Reshaping an antibody interface against CutA

The target is the divalent-cation tolerance protein CutA from Vibrio: MTETPFCMVLTTINSQEGCQAIVSRLLSAQLVACIQTLPINSHYRWEGEICTDQEILLLMKTQSRHYQAVELAIREVHSYEIPQIIQIPVMDGFQAYLHWIETVTLHPEERG

The starting binder is an antibody Fv: VH: QVQLVQSGAEVKKPGESVKVSCKASGYNVTDYEMHWVRQAPGQGLEWMGWIDFKPGAKQYNEKFKGRVTITADKSTSTAYMELSSLRSEDTAVYYCARENAAFDYWGQGTTVTVSS VL: DIQMTQSPSSLSASVGDRVTITCKASQNVFYLLAWYQQKPGKAPKLLISSASDLESGVPSRFSGSGSGTDFTLTISSLQPEDFATYFCQQTLLLPLTFGQGTKVEIK

In silico complex, binder last:
């Protein structure tokens, strides 16, 4: 798969406090442009059983170059031993919106 | 134009509390987090915690064992840091700072002296 | 916690000298590193964010480089007003942590 310059990052968390901590840290560090949240019901396998929990899904938009830093920052606040943190490449989009993502997130000095 | 103005110097005794204010102007305070950092005489900088001016989000450095309370008042654009059960090693200059990728604006500092 | 270690702790240099200060993080902080200048009795002043992004109004003689764990602040031609203590800071993980400082003295 060819890496694209933009991505979505998904994570879930089970508390409003944890959600707000993730949102504030990532936006303040300018690691992401946008975070959307949705209440969800999660169904998953754990220790031989199928479990059901209510969680909050966080959908983040950023530049692909920020993914590794975003993942580490999320892991810092997460209470789960193995939290969901996945990257979804953005294949294409409205160019003005994509440009906005670039302008509002960190710009490490461009490589020579 | 962006300015962070802190309350004046304080002299305290061990066991007392201090509450330092930081009034922001020149920008929309709901767009940025406010951090608190202290610097003991002749020493480096120590991060204490942060708050946003919208409800709900704050975090503290665990080193303060729950002695620190950070609050914010959006209507006055003012953040507060209260440190309780003061000890002589809490003698320091206390700064507020705005985060925009890094701490781009700092208050002038508030000297807190804890005399035994 | 991420430890930030600066080298050297202090240095003396002449006006016009090239000065290099290094900062090492105890773990990967990518490019989330800032540099500050602090003069006696004053608040720190931001020089560089994102390892290399020069803050507006900061003279171009200041530059930052590095990524991951090893970072460098360079002053290409030291000026009398550059007498100060310099701090690095990682901006990735809480608690946010600073280097211990590097004092630059003008000979």
């Amino acid at each position: 798969m060819t890496e694209t310059p933009f991505c979505m990052v998904l994570t879930t968390i089970n508390s409003q406090e944890g959600c707000q901590a993730i949102v504030s840290r990532l936006l303040s560090a300018q690691l992401v442009a946008c975070i959307q949240t949705l209440p969800i019901n999660s169904h998953y396998r754990w220790e031989g059983e199928i479990c059901t929990d209510q969680e909050i899904l966080l959908l983040m938009k950023t530049q692909s170059r920020h993914y590794q830093a975003v993942e580490l920052a999320i892991r810092e606040v997460h209470s789960y031993e193995i939290p969901q943190i996945i990257q979804i490449p953005v294949m294409d989009g409205f160019q003005a919106y994509l440009h906005w993502i670039e302008t509002v997130t960190l710009h490490p000095e461009e490589r020579g | 134009q962006v300015q962070l103005v802190q309350s004046g110097a304080e002299v305290k005794k061990p066991g007392e509390s201090v509450k330092v204010s930081c009034k922001a102007s020149g920008y929309n305070v709901t767009d940025y987090e406010m951090h608190w950092v202290r610097q003991a005489p002749g020493q480096g900088l120590e991060w204490m915690g942060w708050i946003d001016f919208k409800p709900g989000a704050k975090q503290y450095n665990e080193k303060f064992k729950g002695r620190v309370t950070i609050t914010a008042d959006k209507s006055t654009s003012t953040a507060y840091m209260e440190l309780s059960s003061l000890r002589s090693e809490d003698t320091a200059v206390y700064y507020c700072a705005r985060e925009n990728a890094a701490f781009d604006y700092w208050g002038q500092g508030t000297t807190v002296t804890v005399s035994s | 916690d991420i430890q930030m270690t600066q080298s050297p702790s202090s240095l003396s240099a002449s006006v016009g000298d090239r000065v290099t200060i290094t900062c090492k993080a105890s773990q990967n902080v990518f490019y989330l590193l800032a540099w500050y200048q602090q003069k006696p009795g004053k608040a720190p002043k931001l020089l560089i964010s994102s390892a290399s992004d020069l803050e507006s109004g900061v003279p171009s003689r200041f530059s930052g480089s590095g990524s991951g764990t090893d970072f460098t602040l360079t002053i290409s031609s030291l000026q009398p007003e550059d007498f100060a203590t310099y701090f690095c800071q990682q901006t990735l993980l809480l608690p946010l942590t600073f280097g211990q400082g590097t004092k630059v003295e003008i000979k």

Binder residues carry H: or L: for the heavy or light chain, numbered sequentially along each, and target residues have no prefix. Every structure and binding effect here is computed, not measured.

The site is largely helical. The heavy-chain loops meet Gln20, Ser24, Arg25 and Ser28 along one helix, and Gln30 just beyond it. The light chain also reaches Arg25, and covers Leu31, the helical stretch from His66 to Glu76 and the loop from Leu106 to Glu109. Each step mutates the reference, the best design so far, and is compared with it.

Step 1 is H:Glu33Tyr/H:Asn100Leu/L:Tyr31Ile. The original residues hydrogen-bond to Ser28, Gln30 and His66 respectively. The variant is predicted to associate about as readily as the reference, which stays. All three bonds vanish, but the replacements rest against Ser24 and Ser28, Gln30, and Leu106 and Pro108, so packing may compensate.

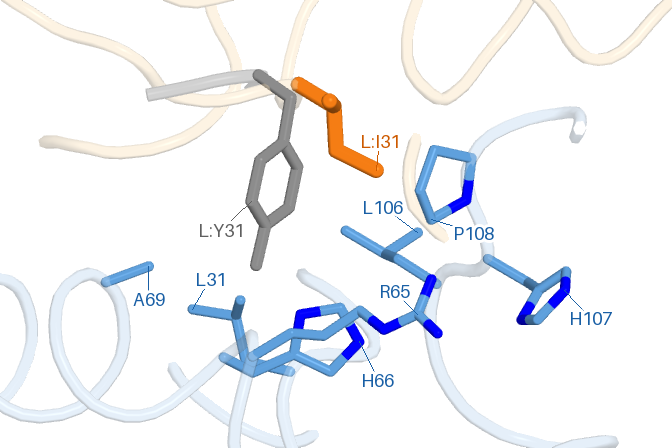
L:Tyr31Ile near His66, Leu106 and Pro108, with the old side chain gray, the new one orange and target residues blue. These views use one predicted model apiece and draw its polar contacts as dashes; the description keeps to bonds found in a majority of the models.

Step 2, H:Glu33Asp/L:Tyr31Ala, changes the glutamate beside Ser24 and Ser28 and the tyrosine against His66, Leu106 and Pro108. With these in place, the binder is expected to bind far worse, and no reliable pose emerges. Both shorter side chains may fail to reach their partners.

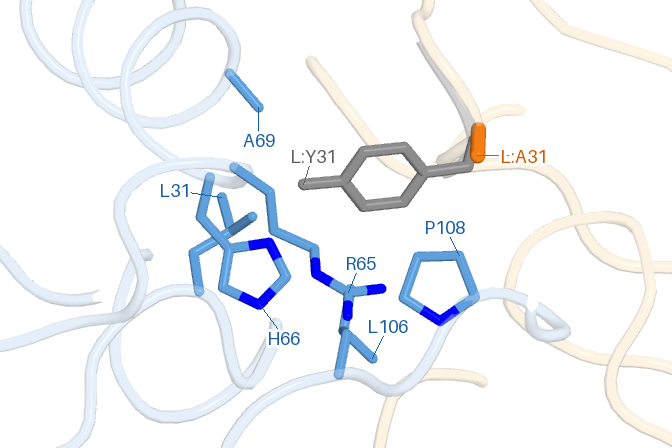
L:Tyr31Ala, laid onto the reference pose, near His66, Leu106 and Pro108.

Step 3, H:Glu33Ser/L:Asn28Asp, replaces the same glutamate and an asparagine that grazes Leu72. Predicted affinity turns out about unchanged, and the reference stays. Serine keeps a hydrogen bond to Ser28 and aspartate still grazes Leu72, suggesting that H:33 needs no charge.

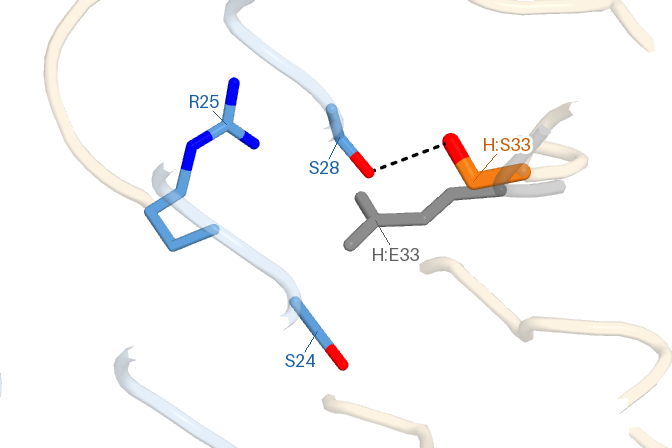
H:Glu33Ser with Ser24, Arg25 and Ser28.

Step 4 is H:Gln59Tyr/L:Leu94Val/L:Leu96Ile. The glutamine brushes Ala21, while L:Leu94 leans on Arg25 and L:Leu96 just reaches it. The set is predicted to weaken binding. Tyrosine finds Val77, but valine only skims Arg25 and L:Leu92 loses Leu72. Looser light-chain packing may outweigh the gain.

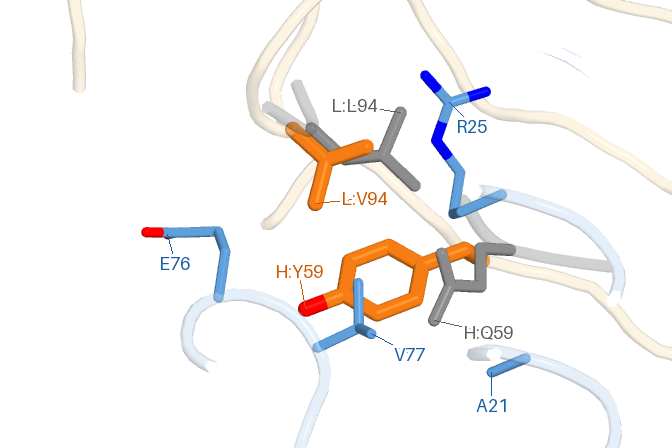
L:Leu94Val and H:Gln59Tyr with Ala21, Arg25, Glu76 and Val77.

Step 5 is H:Ala101Tyr/L:Leu32Asp/L:Leu92Ala. The alanine sits against Gln30 and bonds backbone to backbone with Ser28; L:Leu32 touches Leu31 and Leu106, and L:Leu92 touches Leu72. As modelled, the variant binds far less strongly, and it cannot be placed with confidence. Charge among leucines, lost packing and crowding at Gln30 could each contribute.

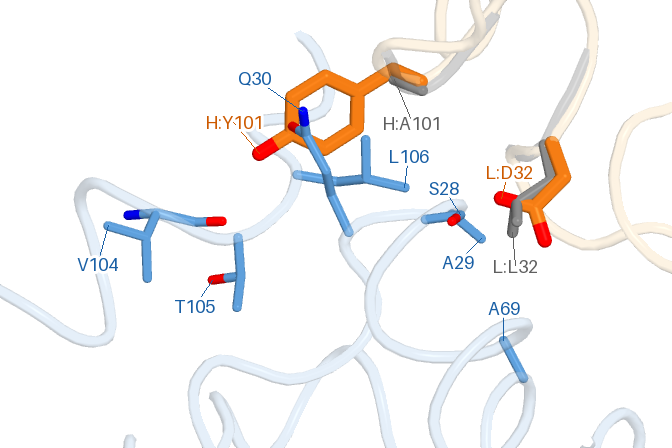
H:Ala101Tyr and L:Leu32Asp, laid onto the reference pose, near Ser28, Gln30 and Leu106.

Step 6, H:Asn100Gly/L:Leu32Gly/L:Leu92Gln, alters the same two leucines and the asparagine bonded to Gln30. The computed binding outlook is strongly negative, again without a dependable pose. Steps 5 and 6 both remove these leucines, hinting that their nonpolar contacts matter, though neither is tested alone.

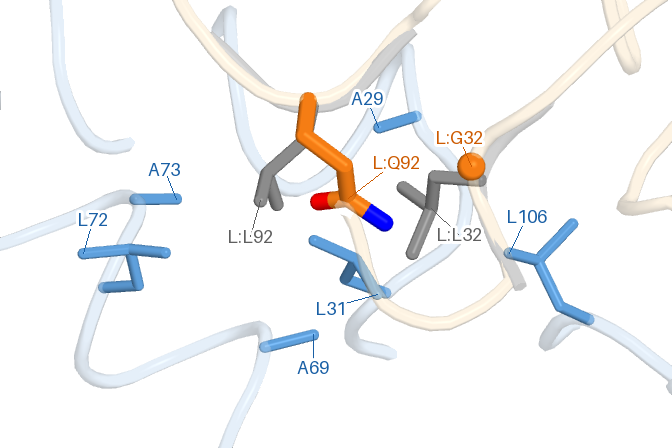
L:Leu92Gln and L:Leu32Gly, laid onto the reference pose, near Leu31, Leu72 and Leu106.

Step 7, L:Leu94Phe, changes only the leucine leaning on Arg25. The variant is predicted to associate more readily and becomes the reference. Phenylalanine keeps Arg25, adds Val77 and bonds through its backbone to Glu76, while H:Glu33 gains hydrogen bonds to Ser24 and the Arg25 backbone. The larger ring seems to bridge the two helices as leucine and valine do not.

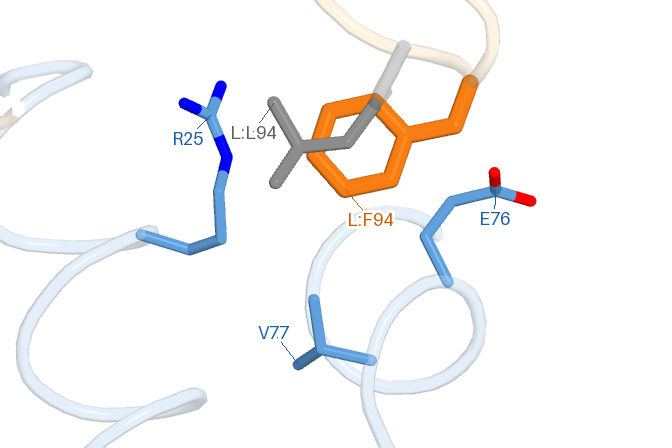
L:Leu94Phe with Arg25, Glu76 and Val77.

Step 8 is H:Glu99Gln/H:Ala101Gly/L:Ser52Asp. The glutamate forms a salt bridge with Arg25, the alanine meets Ser28 and Gln30, and the serine bonds to the Glu109 backbone. Together the mutations are predicted to weaken binding greatly, leaving the pose uncertain. Neutralizing the salt bridge and putting an acid beside Glu109 are both possible causes.

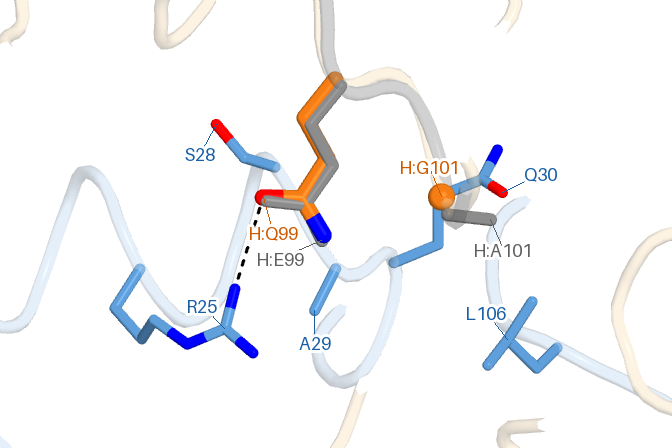
H:Ala101Gly and H:Glu99Gln near Arg25, Ser28 and Gln30.

Step 9 takes H:Glu99Gln alone, at the residue contacting Arg25 and Ser28. This variant is expected to bind far less strongly. Glutamine bonds to the Ser28 backbone, but the salt bridge is gone, the pose shifts and H:Glu33 lets go of Ser24. In this reference, the charge appears to anchor the heavy chain.

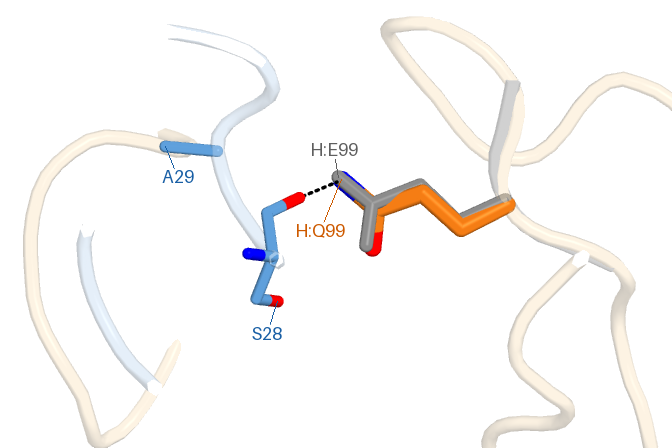
H:Glu99Gln near Ser28 and Ala29, with the old binder laid onto the new pose.

Step 10 is H:Glu33Thr/H:Asp52Gln/H:Lys54Gln. The glutamate now bonds to Ser24, Arg25 and Ser28, the aspartate bonds to Gln20 and Ser24, and the lysine lies against Gln20. Predicted affinity turns out far lower. Threonine retains only Ser28 packing, and the glutamines make little or no contact. Losing so many polar links at once is the likely cost.

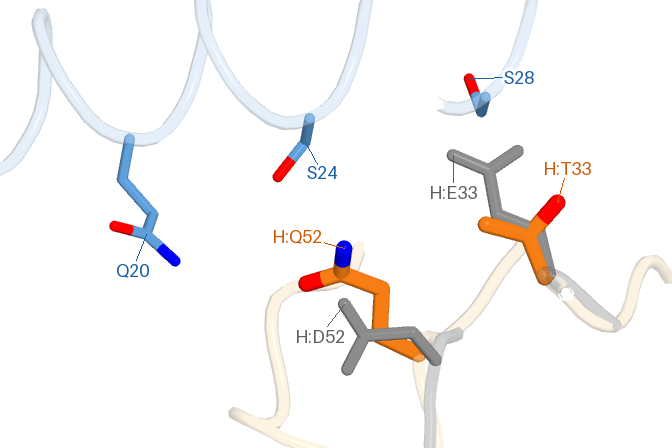
H:Glu33Thr and H:Asp52Gln near Gln20, Ser24 and Ser28, with the old binder laid onto the new pose.

Step 11 is H:Val29Phe/H:Ala101Gly/L:Phe30Leu. The valine has no lasting target contact, the alanine meets Ser28 and Gln30, and the phenylalanine covers Gln68, Ala69 and Leu72. The binder is expected to bind far worse. Glycine keeps the Ser28 bond but loses Gln30, leucine misses Leu72, and H:Phe29 stays off the target. Thinner packing, with lost bonds to Gln20 and Ser24, may outweigh contacts gained elsewhere.

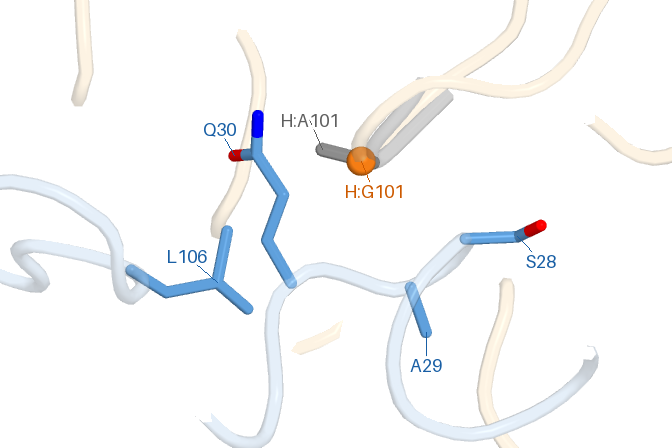
H:Ala101Gly with Ser28, Ala29, Gln30 and Leu106.

Step 12 is H:Tyr32Gln/H:Glu33Val/L:Leu96Phe. The tyrosine grazes Ser28, the glutamate holds its network with Ser24, Arg25 and Ser28, and the leucine now lacks a stable contact. The computed binding outlook is positive, and all three mutations enter the reference. Valine fits against Ser24 and Ser28, keeping a backbone bond to Ser28. The new ring lies against Arg25, which gains a bond to the L:Leu92 backbone and loses its salt bridges to H:Glu33 and H:Glu99. Aromatic rings suit arginine's flat, charged group, so this arrangement may replace the ion pairs, although no mutation is isolated.

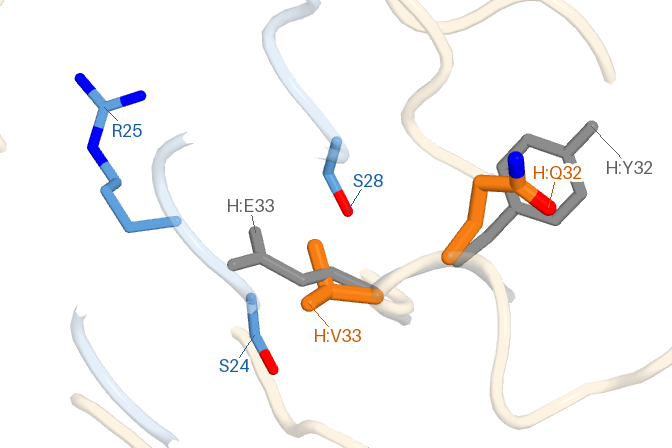
H:Glu33Val and H:Tyr32Gln with Ser24, Arg25 and Ser28.

Step 13 is H:Lys54Leu/H:Glu99Ser/L:Tyr31Trp. The lysine touches Gln20 and the glutamate Ser28, while the tyrosine bonds to His66 and the Arg65 backbone. The variant is predicted to associate far less readily. Tryptophan contacts Arg65, His66 and His107 but gives up both bonds, along with Leu106 and Pro108. Leucine and serine hardly reach their partners, so the damage is probably spread over both chains.

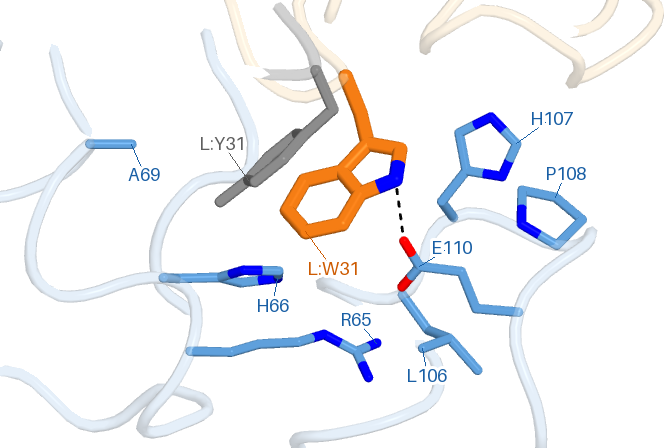
L:Tyr31Trp among Arg65, His66, Leu106, His107 and Pro108.

Step 14 is H:Gln32His/H:Ala57Val/H:Glu99Met. The glutamine brushes Ser28, the alanine touches Ala21 and the glutamate rests on Ser28. With these in place, the binder is predicted to bind worse. Valine adds Gln20 and methionine adds Ala29, but histidine makes no lasting contact, and H:Val33 loses Ser24 and its backbone bond to Ser28. The added packing may unseat that neighbor.

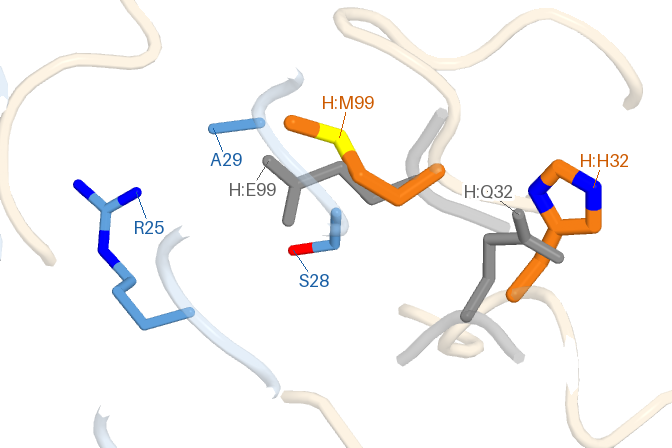
H:Glu99Met and H:Gln32His with Arg25, Ser28 and Ala29.

Step 15 is H:Pro55Trp/H:Gln59Trp. The proline skims Gln20, and the glutamine skims Glu76 and Val77. Predicted affinity turns out higher, and the pair joins the reference. H:Trp55 covers Gln20 and Val23, and H:Trp59 settles on Val77. Broad rings seem to turn glancing contacts into buried surface, though their separate shares are unknown.

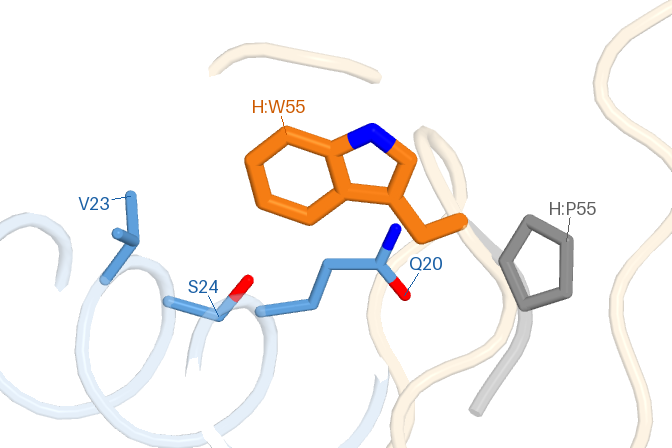
H:Pro55Trp with Gln20, Val23 and Ser24.

Step 16 is L:Leu92Phe/L:Leu93Tyr/L:Phe96Val. L:Leu92 touches Ala69 and Leu72 and bonds through its backbone to Arg25, L:Leu93 touches Glu76, and L:Phe96 lies on Arg25. The set is predicted to weaken binding sharply, and no trustworthy pose results. The two new rings may crowd the helix while valine uncovers Arg25.

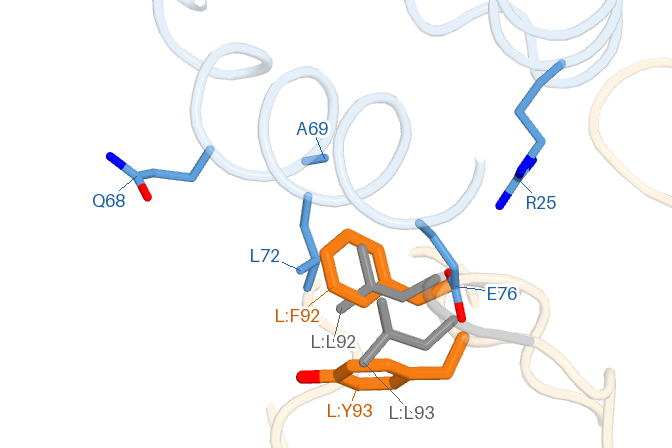
L:Leu92Phe and L:Leu93Tyr near Arg25, Ala69, Leu72 and Glu76.

Step 17 repeats H:Glu99Gln, with the glutamate now resting on Ser28 and bonding to it through its backbone. The variant is expected to bind about as strongly, and the reference stays. Glutamine also touches and bonds to Ser28, though H:Val33 loses its own bond there. Compare step 9: the same mutation now seems harmless, presumably because there is no salt bridge left to break.

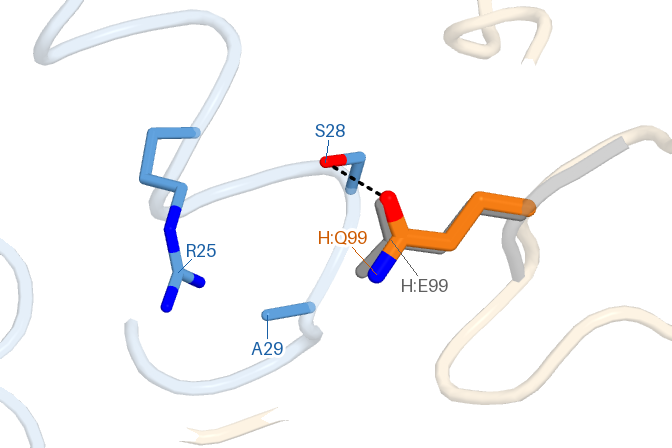
H:Glu99Gln with Arg25, Ser28 and Ala29.

The best design comes from step 15 and carries H:Tyr32Gln/H:Glu33Val/H:Pro55Trp/H:Gln59Trp/L:Leu94Phe/L:Leu96Phe. It is predicted to bind far better than the start, with a confidently modelled interface.

Its sequence is: VH: QVQLVQSGAEVKKPGESVKVSCKASGYNVTDQVMHWVRQAPGQGLEWMGWIDFKWGAKWYNEKFKGRVTITADKSTSTAYMELSSLRSEDTAVYYCARENAAFDYWGQGTTVTVSS VL: DIQMTQSPSSLSASVGDRVTITCKASQNVFYLLAWYQQKPGKAPKLLISSASDLESGVPSRFSGSGSGTDFTLTISSLQPEDFATYFCQQTLLFPFTFGQGTKVEIK

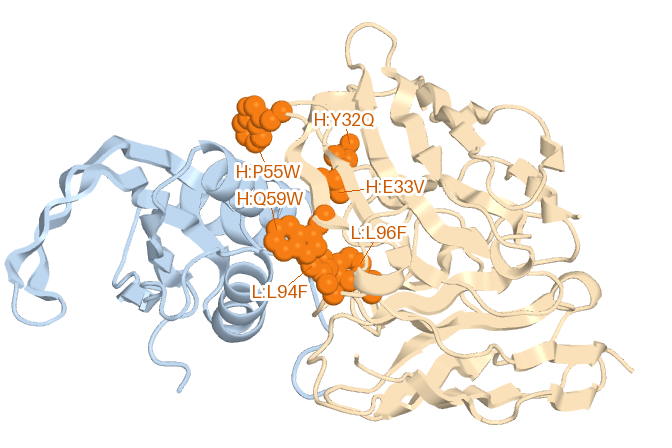
The whole final complex, with the target pale blue, the binder pale orange and side chains that differ from the start as orange spheres.

Against this target, the predictions favor aromatic cover for the helices: phenylalanines at L:94 and L:96 around Arg25, and tryptophans at H:55 and H:59 over Gln20, Val23 and Val77. Of these, only L:Phe94 is supported by a lone mutation. They also favor a polar seam, with H:Asp52 bonded to Ser24, H:Asn100 to Gln30, and the backbones of H:Val33, H:Glu99 and H:Ala101 to Ser28. H:33 accepts several side chains, and H:99 appears to need its charge while it pairs with Arg25.

On the light chain, the favored design keeps L:Phe30 and L:Leu92 on Ala69 and Leu72, L:Tyr31 between His66 and Pro108, and a nonpolar L:Leu32. Judging from combined mutations, the predictions disfavor tiny or polar residues in place of those leucines, alanine or tryptophan at L:31, rings at both L:92 and L:93, replacing H:Ala101, and stripping several bonds from Gln20 and Ser24 at once.